Client: The target is Immunity protein 51 of a polymorphic toxin system, from Bacillota.

Target sequence: MKKVKIYLDYHCFPVWIYNENGELINNDLPKELMEDKEVDNVFVEIQNFYDGLFIDNSIEFKYNGFKSDLDRQRFLKMIEEAINLIKSKLDDSYIIEQKIDI

Starting minibinder: QQFFELSDEMKSIFSELSRMAEEEGVPKEEILSIAREELSKFASEEEIDRFLAHLFRDVLGSEREERRR

Predicted starting complex, target first:
Amino acid sequence: MKKVKIYLDYHCFPVWIYNENGELINNDLPKELMEDKEVDNVFVEIQNFYDGLFIDNSIEFKYNGFKSDLDRQRFLKMIEEAINLIKSKLDDSYIIEQKIDI
Amino acid sequence: QQFFELSDEMKSIFSELSRMAEEEGVPKEEILSIAREELSKFASEEEIDRFLAHLFRDVLGSEREERRR
């Protein structure tokens, strides 16, 4: 089965597609969902939020983190809802895996 | 590009793969195969995946930005 991995990395779309051999083949939505604006927008919001946790300017690059634990919990909820959404639109041909450690 | 401060060897491989894709028209599947073969000699699976993600974004033409219009 192919795999959809939900994973956060700076300036990366948070959806990673692996073939049946475990090899990364894309950093995008599964092809079945590439035109689904609802799913795309939700994951773009997650990417923008995550990228916003970093300081990236001419002086430094560093992970700054969440302003509060409340913001962290709101972000985790956003991810949970996005995973539920993509699960509702994919069939059993995909394994969906979450690798979130924030 | 901001995350390619791993090693000079990775930077060199990235530049060569970029040239092969853009100047020689090497197909994406072949670029990915070469990348994995070369990086597996010294990089972890996680490092390889991070490398490939940037390759998709910067070189192999993820069509994401075009679809969001």

Consultant: Every structure discussed here, and every gain, loss or lack of change, is computed rather than measured.

Client: Step 1 is Ser62Asn in the binder. What happens?

Consultant: Ser62 sits in a loop with no stable target contact. Computed binding is essentially unchanged. Asparagine finds no partner either, which probably explains why, and the starting design remains the parent sequence.

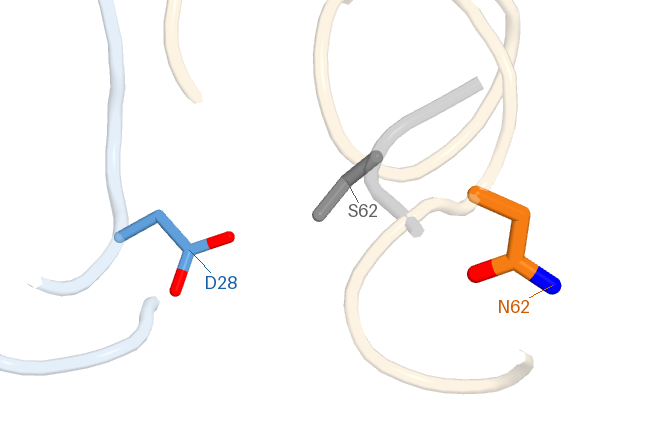
Ser62Asn near target Asp28, with the old side chain gray, the new one orange and target residues blue. Only one of the repeated predictions is pictured each time, with dashes for its possible hydrogen bonds; the text follows the consensus of the predictions, so the two can differ.

Client: What about Ala53Trp, Arg64Asn and Arg68Asn in step 2?

Consultant: Ala53, in helix 3, rests against target Trp16. In helix 4, Arg64 lies against target Phe13 and forms salt bridges with Asp28 and Asp40, while Arg68 meets target Asp40 and Val44. Predicted binding is much weaker, with no reliable pose. Tryptophan may be too bulky, and asparagines cannot supply the charge those aspartates attract.

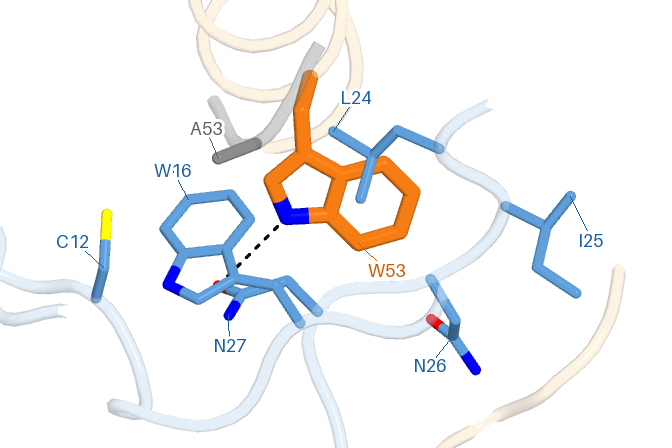
Ala53Trp among target Cys12, Trp16, Leu24 and Asn27.

Client: Step 3 combines Lys28Gln, Leu52Tyr and Arg57Glu.

Consultant: Lys28 grazes target Ile25 and Asn26, Leu52 leans on target Leu24, and Arg57 hydrogen-bonds to the backbone of target His11. Computed binding goes down. The new contacts are uncertain, but glutamate cannot donate that hydrogen bond, and tyrosine may fit poorly against Leu24.

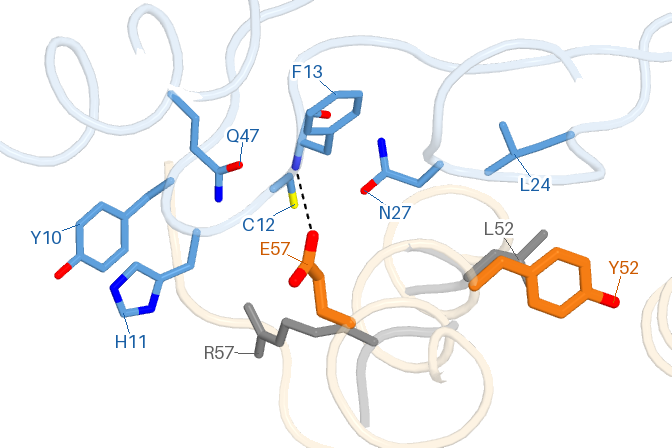
Arg57Glu and Leu52Tyr with target His11, Leu24 and Asn27.

Client: And Phe3Tyr, Asp49Tyr and Arg68Phe in step 4?

Consultant: Loop residue Phe3 nestles against target Tyr10 and Phe61. Asp49 hydrogen-bonds to target Tyr18 and touches Leu24, and Arg68 pairs with target Asp40. This is expected to be a far weaker binder, and it cannot be placed reliably. Trading two charged contacts for bulky rings is a plausible cause.

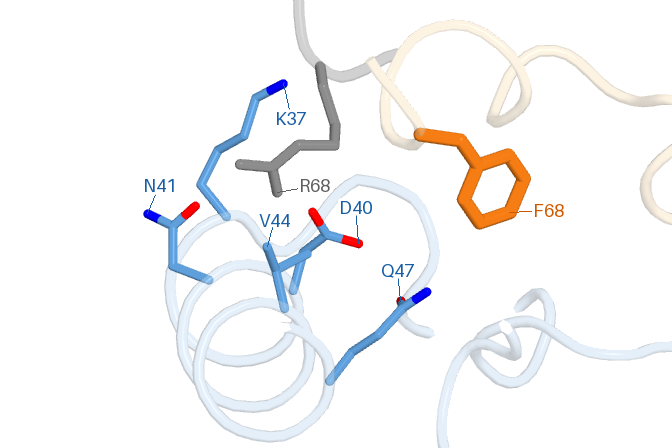
Arg68Phe laid onto the parent's pose, near target Asp40 and Val44.

Client: Step 5 brings Lys28Gln, Leu32Arg, Leu52Ile and Ala53Leu.

Consultant: Lys28 only brushes the target and Leu32 has no regular partner, while Leu52 and Ala53 meet target Leu24 and Trp16. Predicted binding stays about level, so the parent sequence stands. In a shifted pose, Arg32 bonds to the backbone of target Leu24, Leu53 touches target Trp16 and Asn27, and binder Glu46 pairs with target Lys5 and Lys99. Lost packing around target Glu23 and Leu24 may cancel those gains.

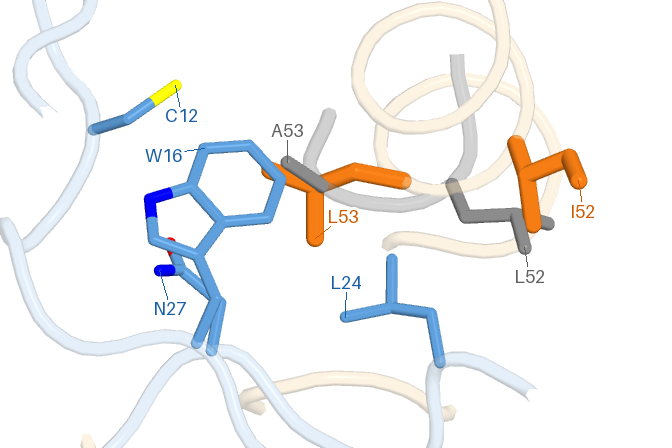
Ala53Leu and Leu52Ile beside target Trp16, Leu24 and Asn27.

Client: How does step 6 fare, with Asp49Ala, Arg50Gln, Phe56His and Arg69Lys?

Consultant: Asp49 bonds to target Tyr18, Arg50 forms a salt bridge with target Asp9, and Phe56 covers target Leu24, Ile25 and Asn26. Arg69 is free. The set is predicted to diminish binding and gives no dependable pose, perhaps because helix 3 surrenders two polar anchors at once.

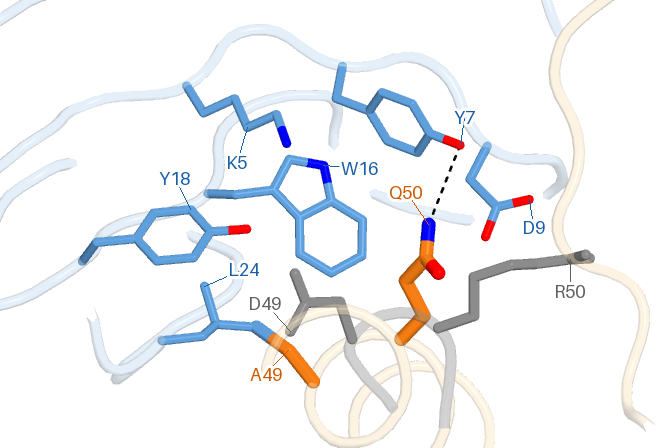
Asp49Ala and Arg50Gln with target Asp9, Tyr18 and Leu24.

Client: Step 7 has Gln2Glu, Lys41Glu, Leu52Glu and Arg57Lys.

Consultant: Gln2 skims target His11 and Lys41 has no partner, while Leu52 and Arg57 hold target Leu24 and His11. Predicted binding is weaker. The pose moves, Lys57 only grazes target Tyr10 and His11, and binder Asp49 leaves target Tyr18 for Lys5. Glu52 still meets target Leu24, but a charge probably suits that hydrophobic neighbor poorly.

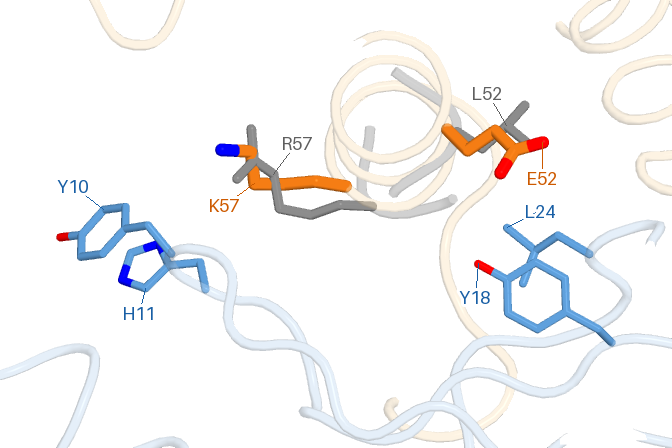
Arg57Lys and Leu52Glu near target His11 and Leu24, with the old binder laid onto the new pose.

Client: Step 8 is a single mutation, Phe56Ile.

Consultant: The Phe56 ring extends from helix 3 across target Leu24, Ile25 and Asn26. Computed binding goes up, and this becomes the parent sequence. Ile56 touches only Asn26, so the contacts alone do not explain the gain. A more compact hydrophobic side chain may let the helix sit more comfortably.

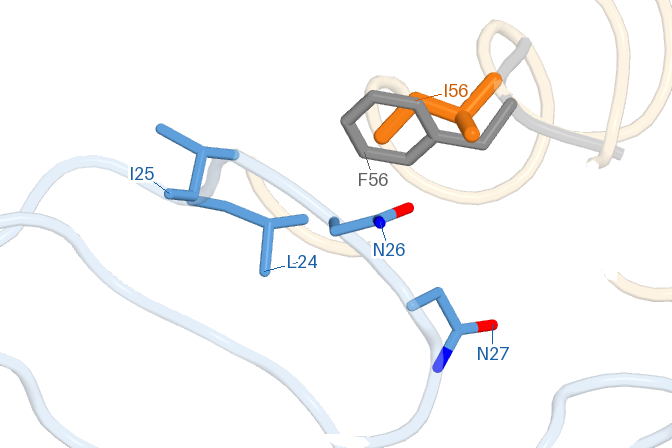
Phe56Ile against target Leu24, Ile25, Asn26 and Asn27.

Client: What do Leu32Ile, Arg36Met, Asp49Gly and Ile56Val do in step 9?

Consultant: In helix 2, Leu32 brushes target Leu24 and Ile25, and Arg36 rests on target Glu23. Asp49 and Ile56 meet target Tyr18 and Asn26. Computed binding goes down sharply, leaving no trustworthy pose. Glycine cannot make the side-chain bond to Tyr18 and may loosen helix 3, though the other mutations could contribute.

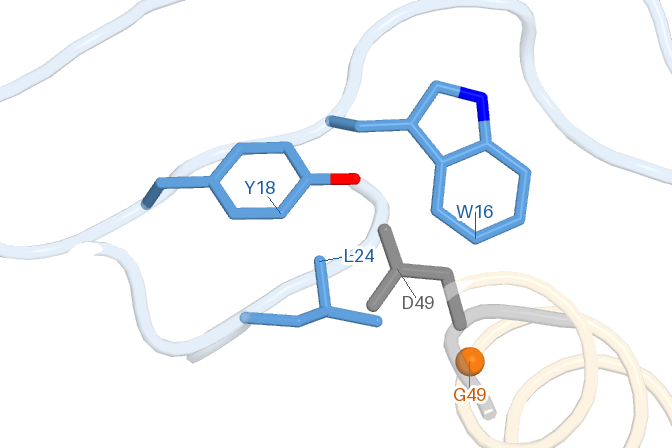
Asp49Gly near target Trp16, Tyr18 and Leu24.

Client: Step 10 makes Arg36Lys, Ala53Leu, Arg64Met and Arg67Lys.

Consultant: Arg36 touches target Glu23, and Ala53 now meets target Trp16 and Asn27. Arg64 and Arg67 both pair with target Asp28, and Arg67 also bonds to the backbone of target Met34. The variant is expected to be a weaker binder. Lys36 and Leu53 keep their partners in a shifted pose, but Met64 touches only Met34 and Lys67 disengages. The lost salt bridges probably matter, although binder Arg68 picks up Asp28.

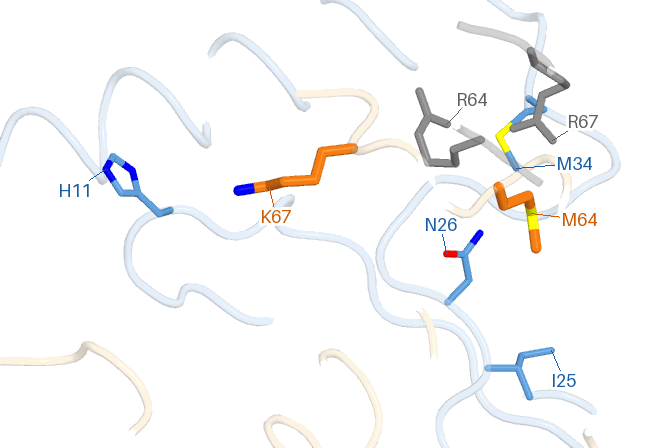
Arg64Met and Arg67Lys with target His11 and Met34, the old binder laid onto the new pose.

Client: And step 11, with Leu52Phe, Arg64Ala, Arg67His and Arg69Lys?

Consultant: Leu52 contacts target Leu24, Arg64 and Arg67 share target Asp28, and Arg69 ends the chain. Predicted binding is far weaker, and the placement is unresolved. Removing both charges facing Asp28 is a likely cause.

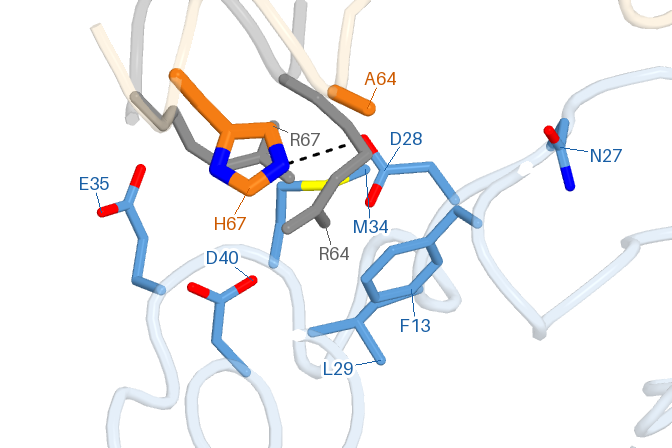
Arg64Ala and Arg67His with target Phe13, Asp28, Met34 and Asp40.

Client: Step 12 tries Phe4Ile, Lys28Gln, Arg36Tyr and Arg67His.

Consultant: Phe4 and Lys28 make little or no contact. Arg36 meets target Glu23, and Arg67 holds target Asp28 and Met34. Together the mutations are predicted to diminish binding. Tyr36 adds packing and a backbone hydrogen bond at target Leu24, but His67 merely skims target Glu35. Losing the arginine's reach and charge may outweigh that addition.

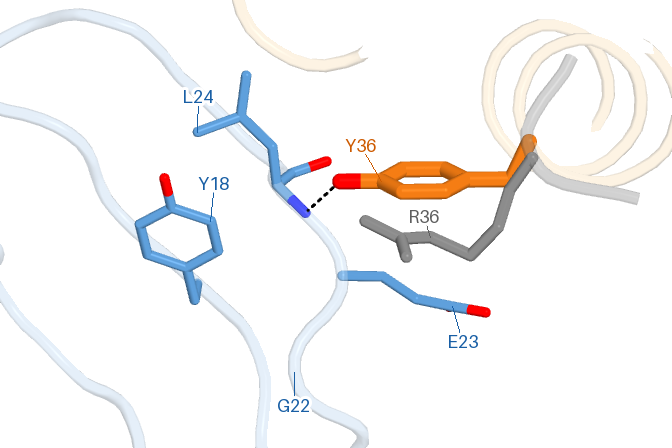
Arg36Tyr beside target Glu23 and Leu24.

Client: What about Arg57Val, Glu65Asn and Arg68Leu in step 13?

Consultant: Arg57 bonds to the backbone of target His11, while neither Glu65 nor Arg68 has a lasting contact in this parent sequence. The variant is expected to be a much stronger binder, and all three mutations carry forward. Val57 settles against target Asn27, Leu68 grazes target Asp40 and Val44, and Asn65 stays free. Binder Lys28 and His54 gain hydrogen bonds to target Asn26 and Asp9, and binder Phe3 reaches target Phe54. A shorter residue at 57 may seat helix 3 better, but its effect is not isolated.

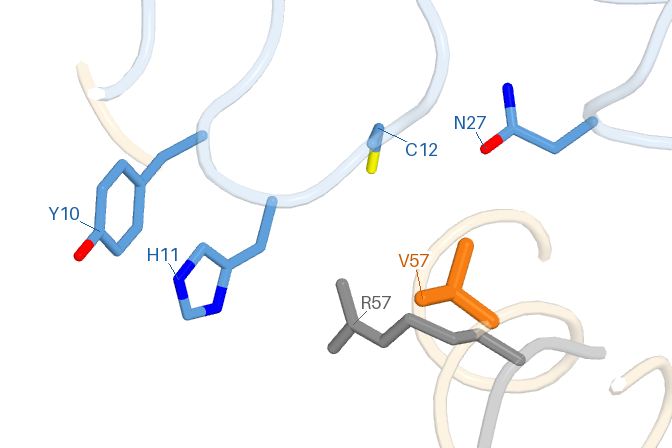
Arg57Val with target His11, Cys12 and Asn27.

Client: Step 14 combines Gln2Ser, Glu9Arg, Val59Ala and Ser62Asn.

Consultant: None of the four consistently touches the target. Predicted binding is stronger, making this the parent sequence. Ser2 lightly brushes target residues including Tyr10, Phe54 and Phe61, the other three stay unengaged, and binder Phe3 loses target Phe54. These contacts offer no clear explanation.

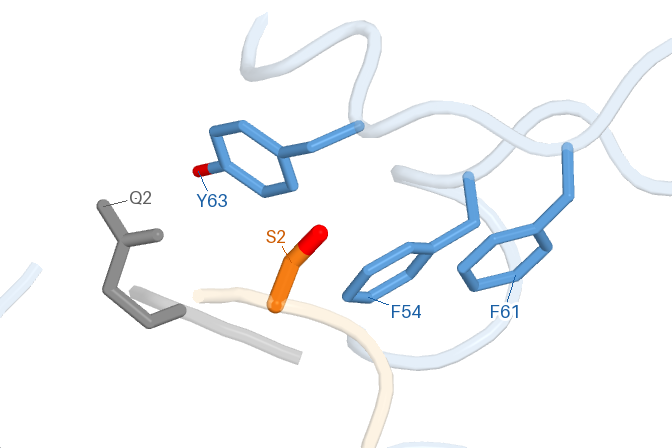
Gln2Ser near target Phe54, Phe61 and Tyr63.

Client: How about Leu32Ile, Glu46Arg, Asp49Leu and Arg64Tyr in step 15?

Consultant: Leu32 now rests on target Ile25. Glu46 and Asp49 hydrogen-bond to target Tyr7 and Tyr18, and Arg64 bridges target Asp28 and Asp40. Computed binding goes down steeply, with no credible pose. Stripping polar anchors from helices 3 and 4 together probably costs too much.

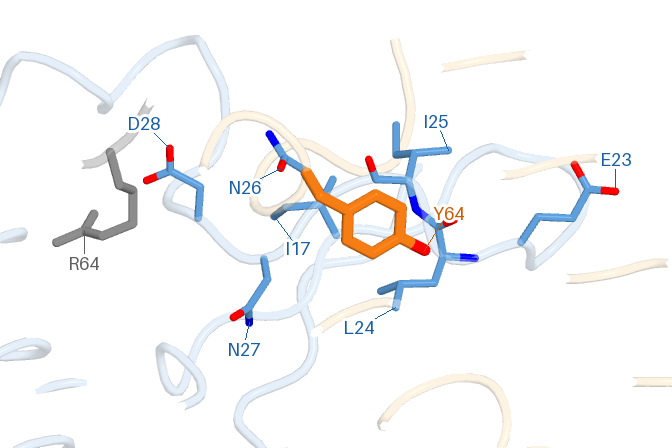
Arg64Tyr laid onto the parent's pose, with target Asn26, Asn27 and Asp28.

Client: Step 16 is Ile31Ala, Leu52Val and Ile56Leu.

Consultant: Ile31 has no target partner, while Leu52 and Ile56 lie against target Leu24 and Asn26. Predicted binding is weaker. Val52 and Leu56 keep those partners, but binder Lys28 loses its hydrogen bond to Asn26. Altered packing within the binder might be responsible.

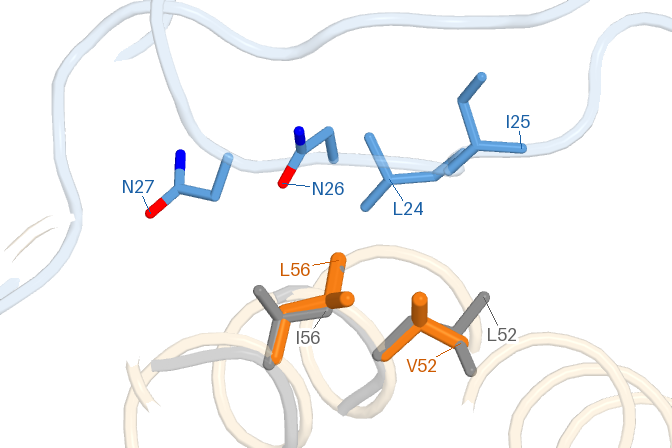
Ile56Leu and Leu52Val beside target Leu24 and Asn26.

Client: And Phe3Met, Glu46Ile and Arg67Leu in step 17?

Consultant: Phe3 meets target Tyr10 and Phe61, Glu46 bonds to target Tyr7, and Arg67 holds target Asp28 and Met34. Computed binding goes down. Met3 keeps Phe61 and exchanges Tyr10 for target Phe54 and Lys62, Ile46 hardly reaches Tyr7, and Leu67 lets go. The likely cost is that hydrocarbon side chains cannot replace the polar bonds at 46 and 67.

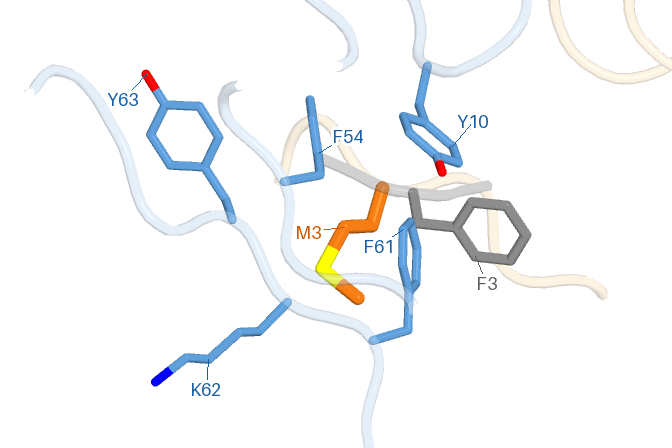
Phe3Met among target Tyr10, Phe54, Phe61 and Lys62.

Client: Step 18 is Gly61Pro alone.

Consultant: Gly61 lies in a loop away from the target. Computed binding holds steady, and the mutation is not kept. Proline makes no contact either, and the loop apparently tolerates its stiffness.

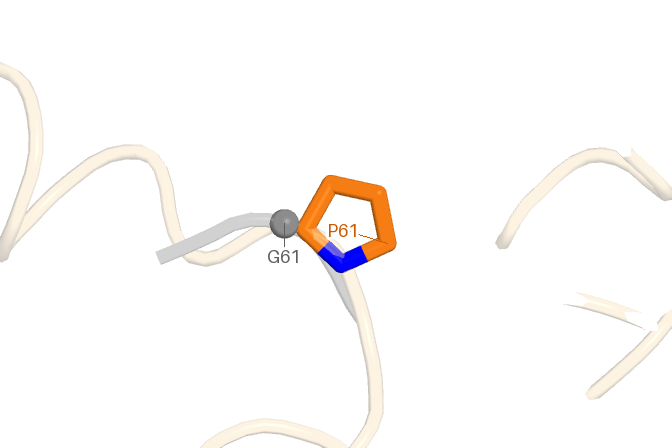
Gly61Pro, with no target residue close enough to draw.

Client: Step 19 has Leu52Phe, Val57Ala, Arg64Met and Leu68Phe.

Consultant: Leu52 and Val57 touch target Leu24 and Asn27, Arg64 pairs with target Asp28 and Asp40, and Leu68 skims Asp40. The set is predicted to diminish binding greatly, and no reliable pose emerges. Methionine lacks the charge for those salt bridges, and a ring at 52 may crowd Leu24.

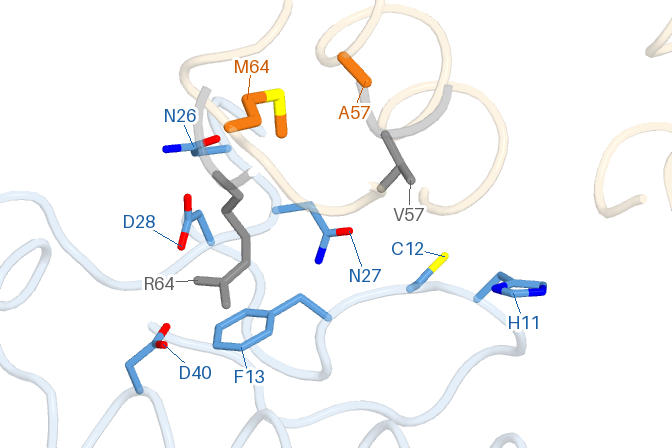
Arg64Met and Val57Ala with target Phe13, Asn27, Asp28 and Asp40.

Client: Which design comes out best overall?

Consultant: The one from step 14, which is expected to be a far stronger binder than the start. It carries Gln2Ser, Glu9Arg, Phe56Ile, Arg57Val, Val59Ala, Ser62Asn, Glu65Asn and Arg68Leu.

Final sequence: QSFFELSDRMKSIFSELSRMAEEEGVPKEEILSIAREELSKFASEEEIDRFLAHLIVDALGNERNERLR

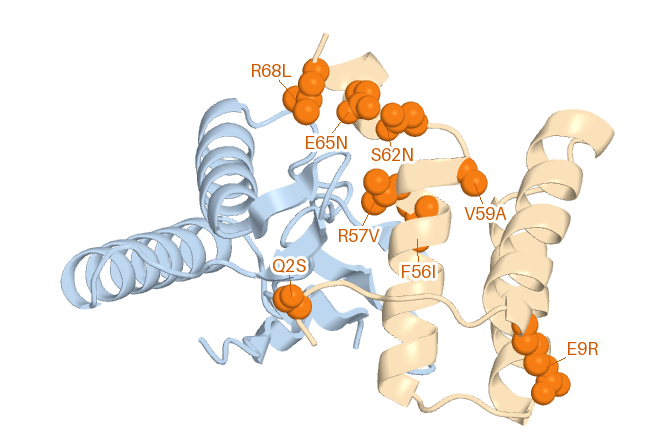
The whole final complex, with the target pale blue, the binder pale orange and side chains that differ from the start as orange spheres.

Client: So what does this target want from a binder?

Consultant: The predictions favor arginines at binder positions 64 and 67, facing target Asp28, Asp40 and Met34. Along helix 3, they favor hydrogen-bond acceptors at 46 and 49 for target Tyr7 and Tyr18, with Arg50 and His54 engaging target Asp9. The rest of that face suits compact hydrophobic residues: Leu52, Ala53, Ile56 and Val57 against target Leu24, Trp16, Asn26 and Asn27, respectively. Binder Phe3 supplies a ring for target Tyr10 and Phe61, while binder Lys28, Leu32 and Arg36 line the target from Glu23 to Asn26.

They argue against replacing binder Asp49, Arg64 or Arg67, and against a ring or a charge at 52. Those warnings rest on combined mutations, so each is an inference, and only Phe56Ile shows a predicted gain by itself.